# Shaping an antibody against a mannitol transport protein

A histidine in a surface loop is the signature residue of our target, the D-mannitol-specific IIA component of the bacterial phosphotransferase system, which relays phosphate during sugar uptake. The binder is an antibody Fv, made of heavy chain (HC) and light chain (LC) variable domains. All structures and binding effects here are computed, not measured.

Target sequence: MTIFNAGNINLTTDANSVKDAIITVGKLLSDNGYVDVGYIDAMLKREGVISTYVGNGVAVPHGIAGSDGLIFKSGISLIRLPHGIKWSDDDEARIIIGIAGKDGTHMDILGKIAMVCSDEDNVEKLLNAESAEEIVKIFEEYEE

Starting design: VH: QVQLQESGPGLVKPSQTLSLTCSFSGFSLSDSGYGFGWIRQPSGKGLEWLAYIDFDDFTFYNPSLKSRLTISKDTSKNQVSLKITSVTAADTAVYFCARADGPAFKYWGQGTLVTVSS VL: DIQMTQSTSSLSASVGDRVTITCRASQRISNRLAWYQQKPGKAVKLLIYYASRLESGVPSRFSGSGSGTDYTLTISSLQQEDFATYFCQQSLFFISTFGQGTKLEIK

The predicted pose of the binder on its target:
């Protein structure tokens, strides 16, 4: 599966809030042809229902139910924040992964992310990666 | 008031597929913000999480059982279902469904016993 | 898989005692930790979520603490109705594991 694309990864961006981080990963998806720009608002709405912070410094923003029509093709975007941001009172996020899943493939995408990112050693590798291609390689190594 | 009720076959033969249904009252699956899980408990043993479906229909499975499990949601019937293929005696347990209002299971059903026996 | 270990399977105590039940994760779980109470014939009851947040309607004698891999449920003054089995649960990345349970019995 080639849903992990280096062009969707930005390791040098900064964001000052949850909203800014979600807009940034959503814009990566929109600008690279994965989603309509309206998907960004769907992602913000989804975060407002239940937070998409999942642990280990990782959040996985995605669109609210009923937003599938705004997705052109499946993929992820990823940003790494140099200082982290407060996602909630007790949680800081440094890795933000935007998810677009078309025709039910989003279950596979999130499962892959969960396998990689629930392991603290893999998150450390993501935080220390020197290039977007290295990030892609980390996720692709779990595609067996 | 929120209530969940499991429904299952009671008895299943080895190698068959076990089908379970969770029915709800006091809320609708079309209401936003709820996830649903299945948990089982063999007699005299602890709780084992099986599957979770969030309100966005993402599904998550116990990794050791993943190939045998399917969780699904039917909004029109106001039901969540679980299928377990190729059952053995090790699948004999009380099966619970539960609703999550966030990170944890707030409302649980009373459980339904399923016995796998020839 | 993240394993959750409740090293004590059974604990005896008297009404009025301060009781602690521990739970250890095989890796850090970002405070994605809940505590549940199970009694025969009753629905399982959520007590604590996010390691330390008390669920609505749960008596204030219950508290949760811990971080990283080590988590504790405390009952500050044990009541007759608190004799039950207690389970911890981690839910990191929506993939859950329960501890084995700790049965709290009358001394």
């Amino acid at each position: 599966m080639t849903i992990f694309n280096a062009g969707n990864i930005n390791l040098t961006t900064d964001a000052n809030s949850v909203k800014d981080a979600i807009i940034t990963v959503g814009k990566l998806l929109s600008d690279n042809g994965y989603v309509d720009v309206g998907y960004i608002d769907a992602m913000l709405k989804r975060e407002g229902v239940i937070s998409t912070y999942v642990g280990n410094g990782v959040a996985v923003p995605h669109g609210i139910a009923g937003s599938d029509g705004l997705i052109f093709k499946s993929g992820i975007s990823l940003i790494r924040l140099p200082h982290g941001i407060k996602w909630s009172d007790d949680d800081e996020a440094r890795i933000i992964i935007g998810i677009a899943g078309k025709d039910g493939t989003h279950m596979d995408i999130l499962g892959k992310i969960a396998m990689v990112c629930s392991d603290e050693d893999n998150v450390e590798k993501l935080l220390n990666a020197e290039s977007a291609e290295e990030i892609v390689k980390i996720f692709e190594e779990y595609e067996e | 008031q929120v209530q969940l009720q499991e429904s299952g076959p009671g008895l299943v033969k080895p190698s068959q597929t076990l089908s379970l249904t969770c029915s709800f009252s006091g809320f609708s699956l079309s209401d936003s913000g709820y996830g649903f899980g299945w948990i089982r408990q063999p007699s005299g043993k602890g709780l084992e999480w099986l599957a979770y479906i969030d309100f966005d229909d993402f599904t998550f499975y116990n990794p050791s059982l993943k190939s045998r499990l399917t969780i699904s949601k039917d909004t029109s019937k106001n039901q969540v279902s679980l299928k377990i293929t190729s059952v053995t005696a090790a699948d004999t347990a009380v099966y619970f469904c539960a609703r999550a209002d966030g990170p944890a299971f707030k409302y649980w059903g009373q459980g339904t016993l399923v016995t796998v026996s020839s | 898989d993240i394993q959750m270990t409740q090293s004590t399977s059974s604990l005896s105590a008297s009404v009025g005692d301060r009781v602690t039940i521990t739970c250890r994760a095989s890796q850090r779980i970002s405070n994605r930790l809940a505590w549940y109470q199970q009694k025969p014939g009753k629905a399982v009851k959520l007590l604590i979520y996010y390691a330390s947040r008390l669920e609505s309607g749960v008596p204030s004698r219950f508290s949760g603490s811990g971080s990283g891999t080590d988590y504790t449920l405390t009952i500050s003054s044990l009541q007759q109705e608190d004799f039950a089995t207690y389970f911890c649960q981690q839910s990191l990345f929506f993939i859950s594991t329960f501890g084995q349970g700790t049965k709290l019995e009358i001394k």

Numbering runs sequentially along each chain, and binder residues always carry HC or LC. The starting design has no reliable predicted placement on the target.

## Step 1: HC 33, HC 59 and LC 28

The mutations are HC glycine 33 to leucine, HC threonine 59 to glycine and LC arginine 28 to tyrosine, with no starting contacts to consult. The variant is predicted to bind more weakly, so the starting design stays. Neither has a dependable pose, leaving the loss unexplained.

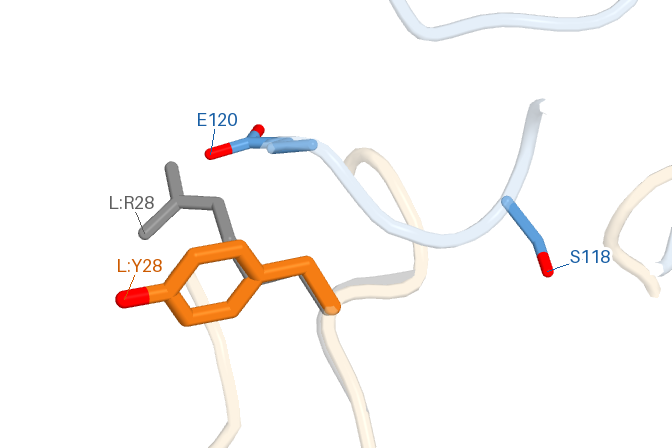
LC arginine 28 (gray) to tyrosine (orange) with target Ser118 and Glu120 (blue), the old binder laid onto the new pose. These views use one predicted model apiece and draw its polar contacts as dashes; the text follows the consensus of the predictions, so the two can differ.

## Step 2: HC 32, HC 56 and LC 93

Again from the start, this step changes HC serine 32 to leucine, HC aspartate 56 to glutamate and LC phenylalanine 93 to leucine. The result is predicted to bind more tightly and becomes the best design so far.

A clear pose emerges. HC Glu56 lies against target Arg46 and His62, forming a salt bridge with the arginine and a hydrogen bond with the histidine. LC Leu93 nestles among target Val54, Gly55, Ala114, Cys117 and Ser118, while HC Leu32 finds no lasting partner. Glutamate's longer reach may help, but no single mutation can take the credit.

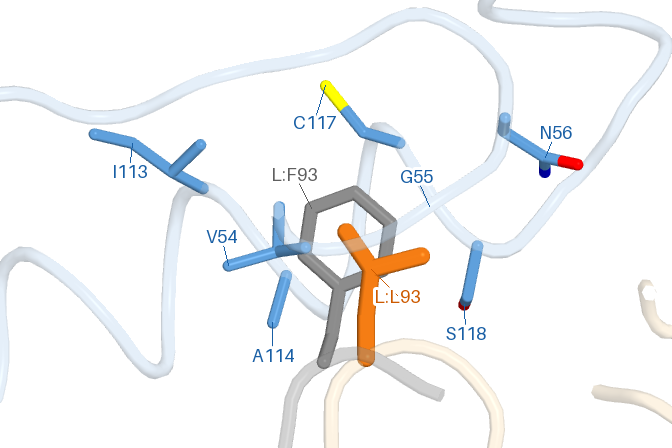
LC phenylalanine 93 to leucine, with target Val54, Gly55, Ala114, Cys117 and Ser118.

## Step 3: LC 92

LC leucine 92 to threonine puts a smaller, polar side chain where leucine grazes target Val54, Gly55, Asn56 and Ser118. This variant is predicted to bind far more weakly and is dropped. Its placement becomes uncertain, a larger effect than those faint contacts explain.

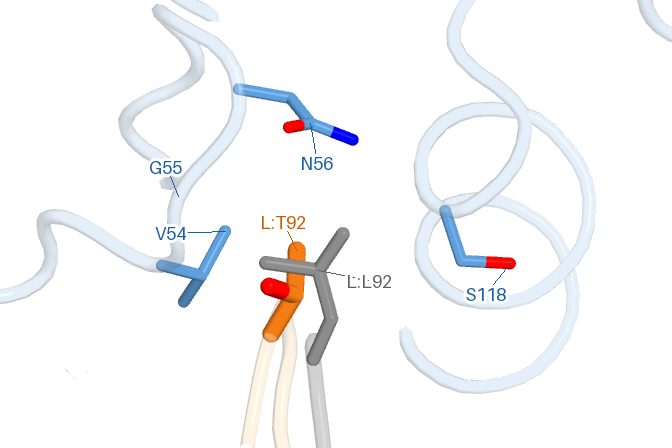
LC leucine 92 to threonine, beside target Val54, Gly55, Asn56 and Ser118.

## Step 4: HC 59, LC 92 and LC 93

HC threonine 59 to alanine alters a residue hydrogen-bonded to the backbone of target Met107. With it come LC leucine 92 to asparagine and LC leucine 93 to phenylalanine, at the edge and centre of the patch around target Gly55 and Ser118.

Predicted binding is much weaker, with no trustworthy pose, and none is kept. Losing the threonine hydroxyl could contribute, but the effects cannot be separated.

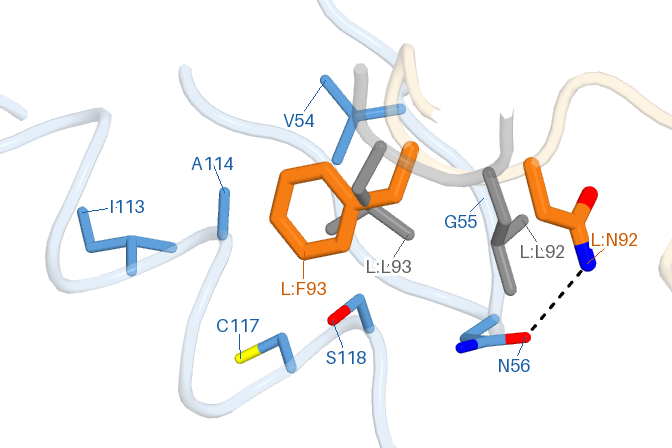
LC leucine 93 to phenylalanine and LC leucine 92 to asparagine, near target Val54, Asn56, Ala114 and Ser118.

## Step 5: HC 57, LC 92 and LC 93

HC aspartate 57 to alanine removes a charge that brushes target Met107, while LC leucine 92 to asparagine and LC leucine 93 to isoleucine revisit the patch around target Gly55.

The combination is predicted to bind more weakly and is set aside. It has no settled pose. Isoleucine branches closer to the backbone than leucine and may fit less well, though either other mutation could be responsible.

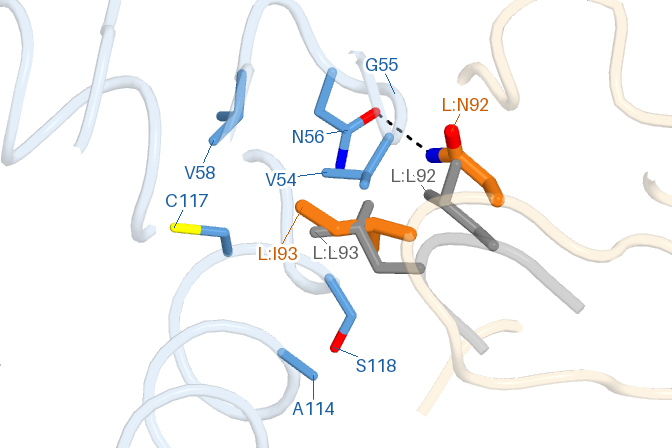
LC leucine 93 to isoleucine and LC leucine 92 to asparagine, with target Val54, Gly55, Cys117 and Ser118.

## Step 6: HC 60

HC phenylalanine 60 to isoleucine removes a ring that rests on target helix residues Leu110, Gly111 and Ala114. The design is predicted to bind far more tightly, and the mutation carries forward.

HC Ile60 itself only skims target Ala114 and Met115. Elsewhere, HC Leu32 and HC Phe55 gain contact with target Val49, and HC Glu56 with target Met107. In exchange, HC Phe58 leaves target His62, HC Lys66 leaves target Met115, and HC Thr59 loses its backbone hydrogen bond to target Met107. The smaller side chain probably lets the heavy chain settle into a better overall fit.

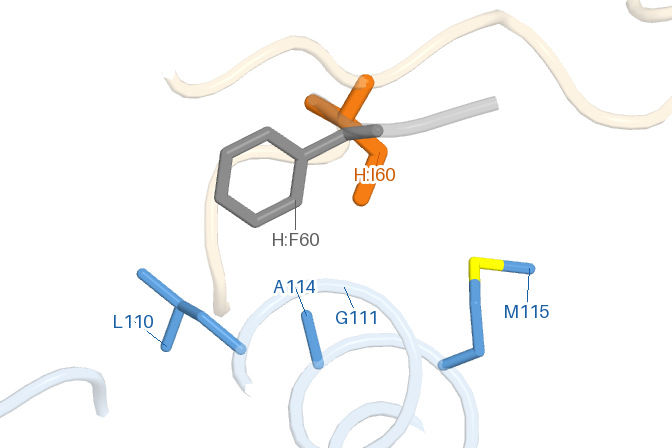
HC phenylalanine 60 to isoleucine, with target Leu110, Gly111, Ala114 and Met115.

## Step 7: HC 55, LC 94 and LC 95

HC phenylalanine 55 to arginine replaces a ring lying on target Val49 and Ile50. LC phenylalanine 94 to tyrosine adds a hydroxyl by target Val54 and Leu110, and LC isoleucine 95 to valine shortens a side chain touching target Met115.

The variant is predicted to bind much more weakly and is discarded. It cannot be placed reliably, but all the former partners are nonpolar, so added polarity and lost packing are plausible costs.

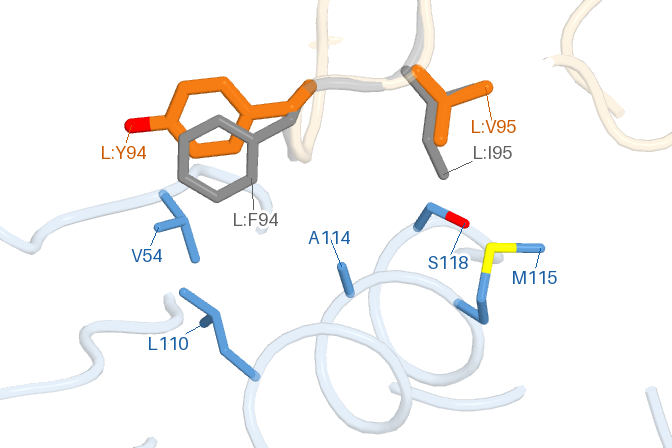
LC phenylalanine 94 to tyrosine and LC isoleucine 95 to valine, laid onto the earlier pose by target Val54, Leu110 and Met115.

## Step 8: HC 102

HC glycine 102 to lysine adds a long, charged side chain where glycine just reaches target Ile50. Predicted binding is essentially unchanged, so glycine stays. The lysine makes no consistent contact, perhaps because it points into solvent, and HC Glu56 slips off target Met107 at no evident cost.

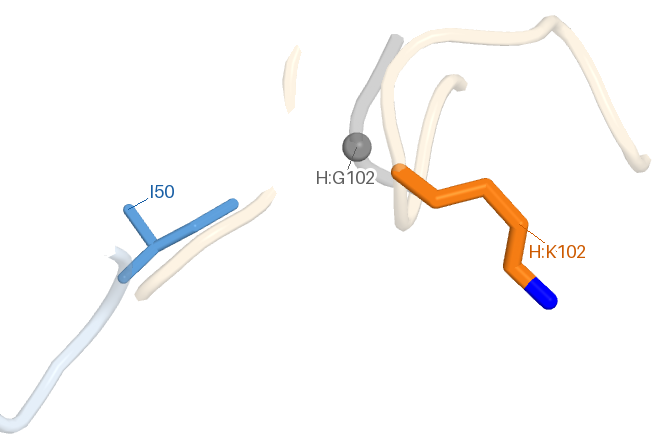
HC glycine 102 to lysine, near target Ile50.

## Step 9: HC 56, LC 32 and LC 53

The mutations are HC glutamate 56 to tyrosine, LC arginine 32 to histidine and LC arginine 53 to lysine. The old residues form salt bridges with target Arg46, Asp91 and Asp90, respectively.

This design is predicted to bind far more weakly, lacks a clear pose and is not kept. Tyrosine is neutral, histidine mostly so, and lysine has less reach than arginine, so disrupted charge pairing is a likely cause.

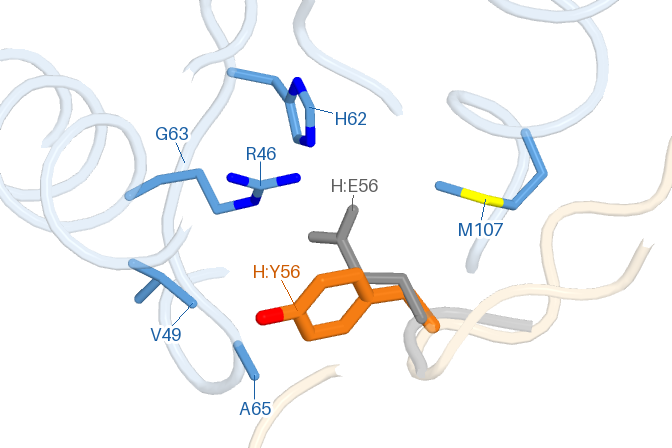
HC glutamate 56 to tyrosine, overlaid on the earlier pose with target Arg46, His62 and Met107.

## Step 10: HC 33, HC 55 and HC 56

HC glycine 33 to proline and HC phenylalanine 55 to tyrosine change residues that meet target Val49 and Ile50, the glycine only lightly. HC glutamate 56 to aspartate shortens the partner of target Arg46 and His62.

Much weaker binding is predicted, and the best design so far stands. Without a reliable pose, a stiffened loop, a hydroxyl on a greasy patch and a shorter acid all remain possible reasons.

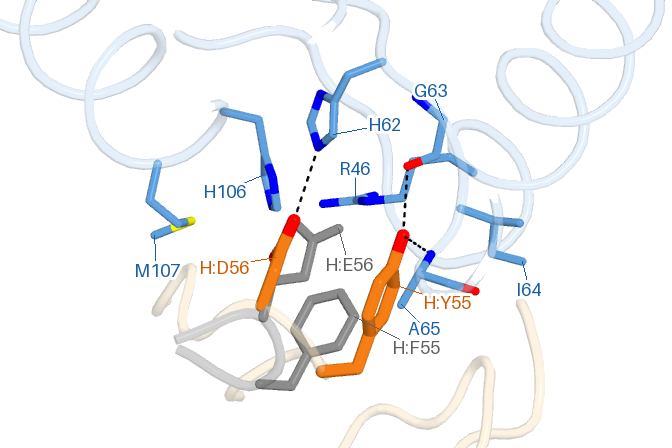
HC glutamate 56 to aspartate and HC phenylalanine 55 to tyrosine, with target Arg46, His62 and Met107.

## Step 11: LC 32, LC 53 and LC 94

LC arginine 32 to phenylalanine and LC arginine 53 to asparagine remove the charges paired with target Asp91 and Asp90. LC phenylalanine 94 to isoleucine replaces the ring against target Val54 and Leu110.

The variant is predicted to bind far more weakly and is left behind. Its placement is unclear. As in step 9, the target's acidic loop may miss its arginine partners, although the lost ring could matter too.

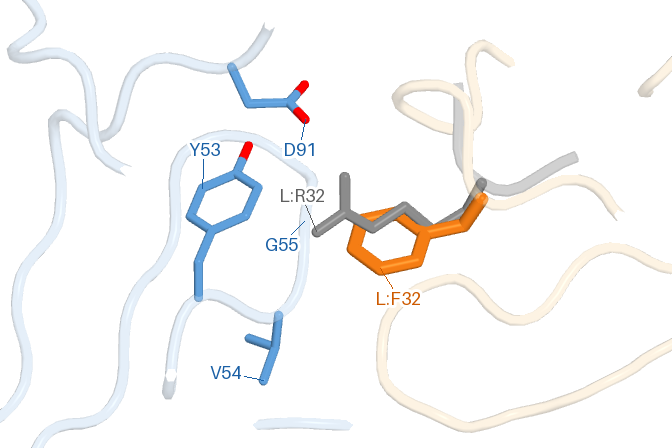
LC arginine 32 to phenylalanine, with target Tyr53, Val54, Gly55 and Asp91.

## Step 12: LC 93

LC leucine 93 to phenylalanine now comes alone. The leucine sits between target Val54 and Gly55 on one side and Ala114, Cys117 and Ser118 on the other, sharing a backbone hydrogen bond with that valine.

The design is predicted to bind about equally well, and leucine stays. The ring preserves those contacts and adds target Asn56 and Val58, but LC Gln27 loses its hydrogen bond to target Glu120 and LC Phe94 leaves target Val54. Gains and losses appear to cancel.

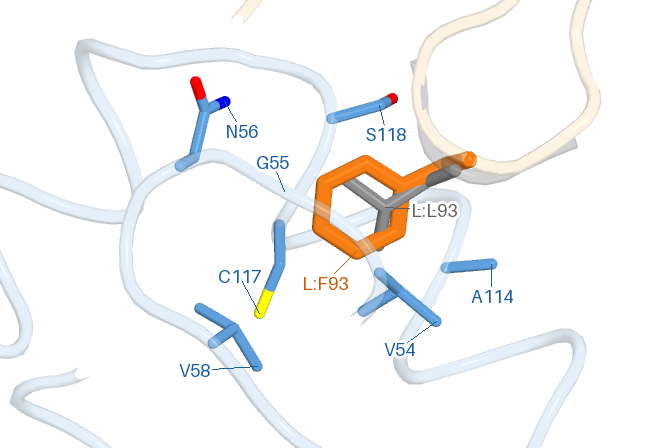
LC leucine 93 to phenylalanine, among target Val54, Asn56, Val58, Ala114 and Cys117.

## Step 13: LC 92

LC leucine 92 to threonine returns, with the leucine now pressed against target Gly55, Asn56 and Ser118. The variant is predicted to bind more tightly and becomes the best design so far.

LC Thr92 rests on target Asn56. LC Arg32 shifts from target Tyr53 to Val54 and Gly55, and the backbone of LC Arg28 gains a hydrogen bond to target Glu120. LC Ser30 loses its hydrogen bond to target Asn56, and HC Glu56 its contact with target Met107.

Only HC Ile60 distinguishes this variant from that of step 3. The smaller threonine may make useful room for its neighbours only once the heavy chain has resettled.

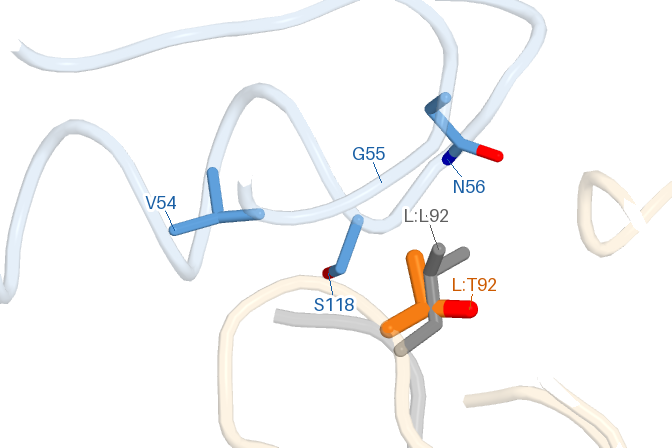
LC leucine 92 to threonine, with target Val54, Gly55, Asn56 and Ser118.

## Step 14: LC 27, LC 28 and LC 30

LC glutamine 27 to lysine changes a residue hydrogen-bonded to the target backbone at Ser118 and Glu120. LC arginine 28 to leucine alters another partner of target Glu120, and LC serine 30 to isoleucine enlarges a residue grazing target Tyr53, Asn56, Gly57 and Asp90.

Predicted binding is far weaker, with no dependable pose, and the mutations are dropped. Lost hydrogen bonds or crowding could be responsible.

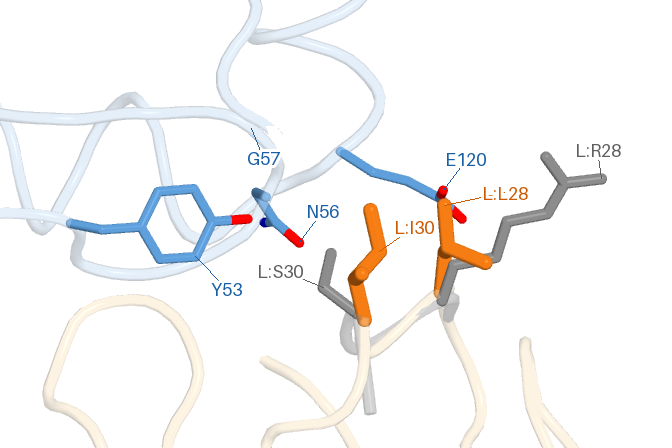
LC serine 30 to isoleucine and LC arginine 28 to leucine, laid onto the earlier pose with target Tyr53, Asn56, Gly57 and Glu120.

## The resulting design

The best design overall comes from step 13 and carries HC Leu32, HC Glu56, HC Ile60, LC Thr92 and LC Leu93. It has a confidently modelled interface and is predicted to bind far more tightly than the start.

Final design: VH: QVQLQESGPGLVKPSQTLSLTCSFSGFSLSDLGYGFGWIRQPSGKGLEWLAYIDFEDFTIYNPSLKSRLTISKDTSKNQVSLKITSVTAADTAVYFCARADGPAFKYWGQGTLVTVSS VL: DIQMTQSTSSLSASVGDRVTITCRASQRISNRLAWYQQKPGKAVKLLIYYASRLESGVPSRFSGSGSGTDYTLTISSLQQEDFATYFCQQSTLFISTFGQGTKLEIK

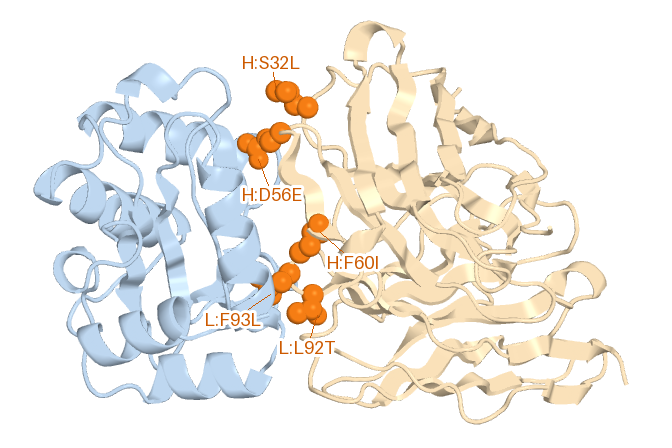
The whole final complex, with the target pale blue, the binder pale orange and side chains that differ from the start as orange spheres.

## What this target wants

The predictions favor nonpolar side chains across the middle of the interface: HC Leu32 and HC Phe55 on target Val49, HC Phe58 and LC Phe94 around target Leu110, and HC Ile60 and LC Ile95 on target Met115. LC 93 bonds to the backbone of target Val54 and, at least alongside HC Ile60, accepts leucine or phenylalanine.

Around these, they favor matched polar partners: HC Glu56 for target Arg46 and His62, LC Arg53 for target Asp90, LC Tyr50 for target Asp91, and LC Gln27 for the target backbone at Ser118 and Glu120.

The clearest single preferences are isoleucine over phenylalanine at HC 60 and, with that in place, threonine over leucine at LC 92. The predictions argue against that threonine while HC Phe60 remains. They also discourage adding polarity at HC 55 or LC 94 and replacing HC Glu56, LC Arg32 or LC Arg53, though those warnings rest on mutations made in groups.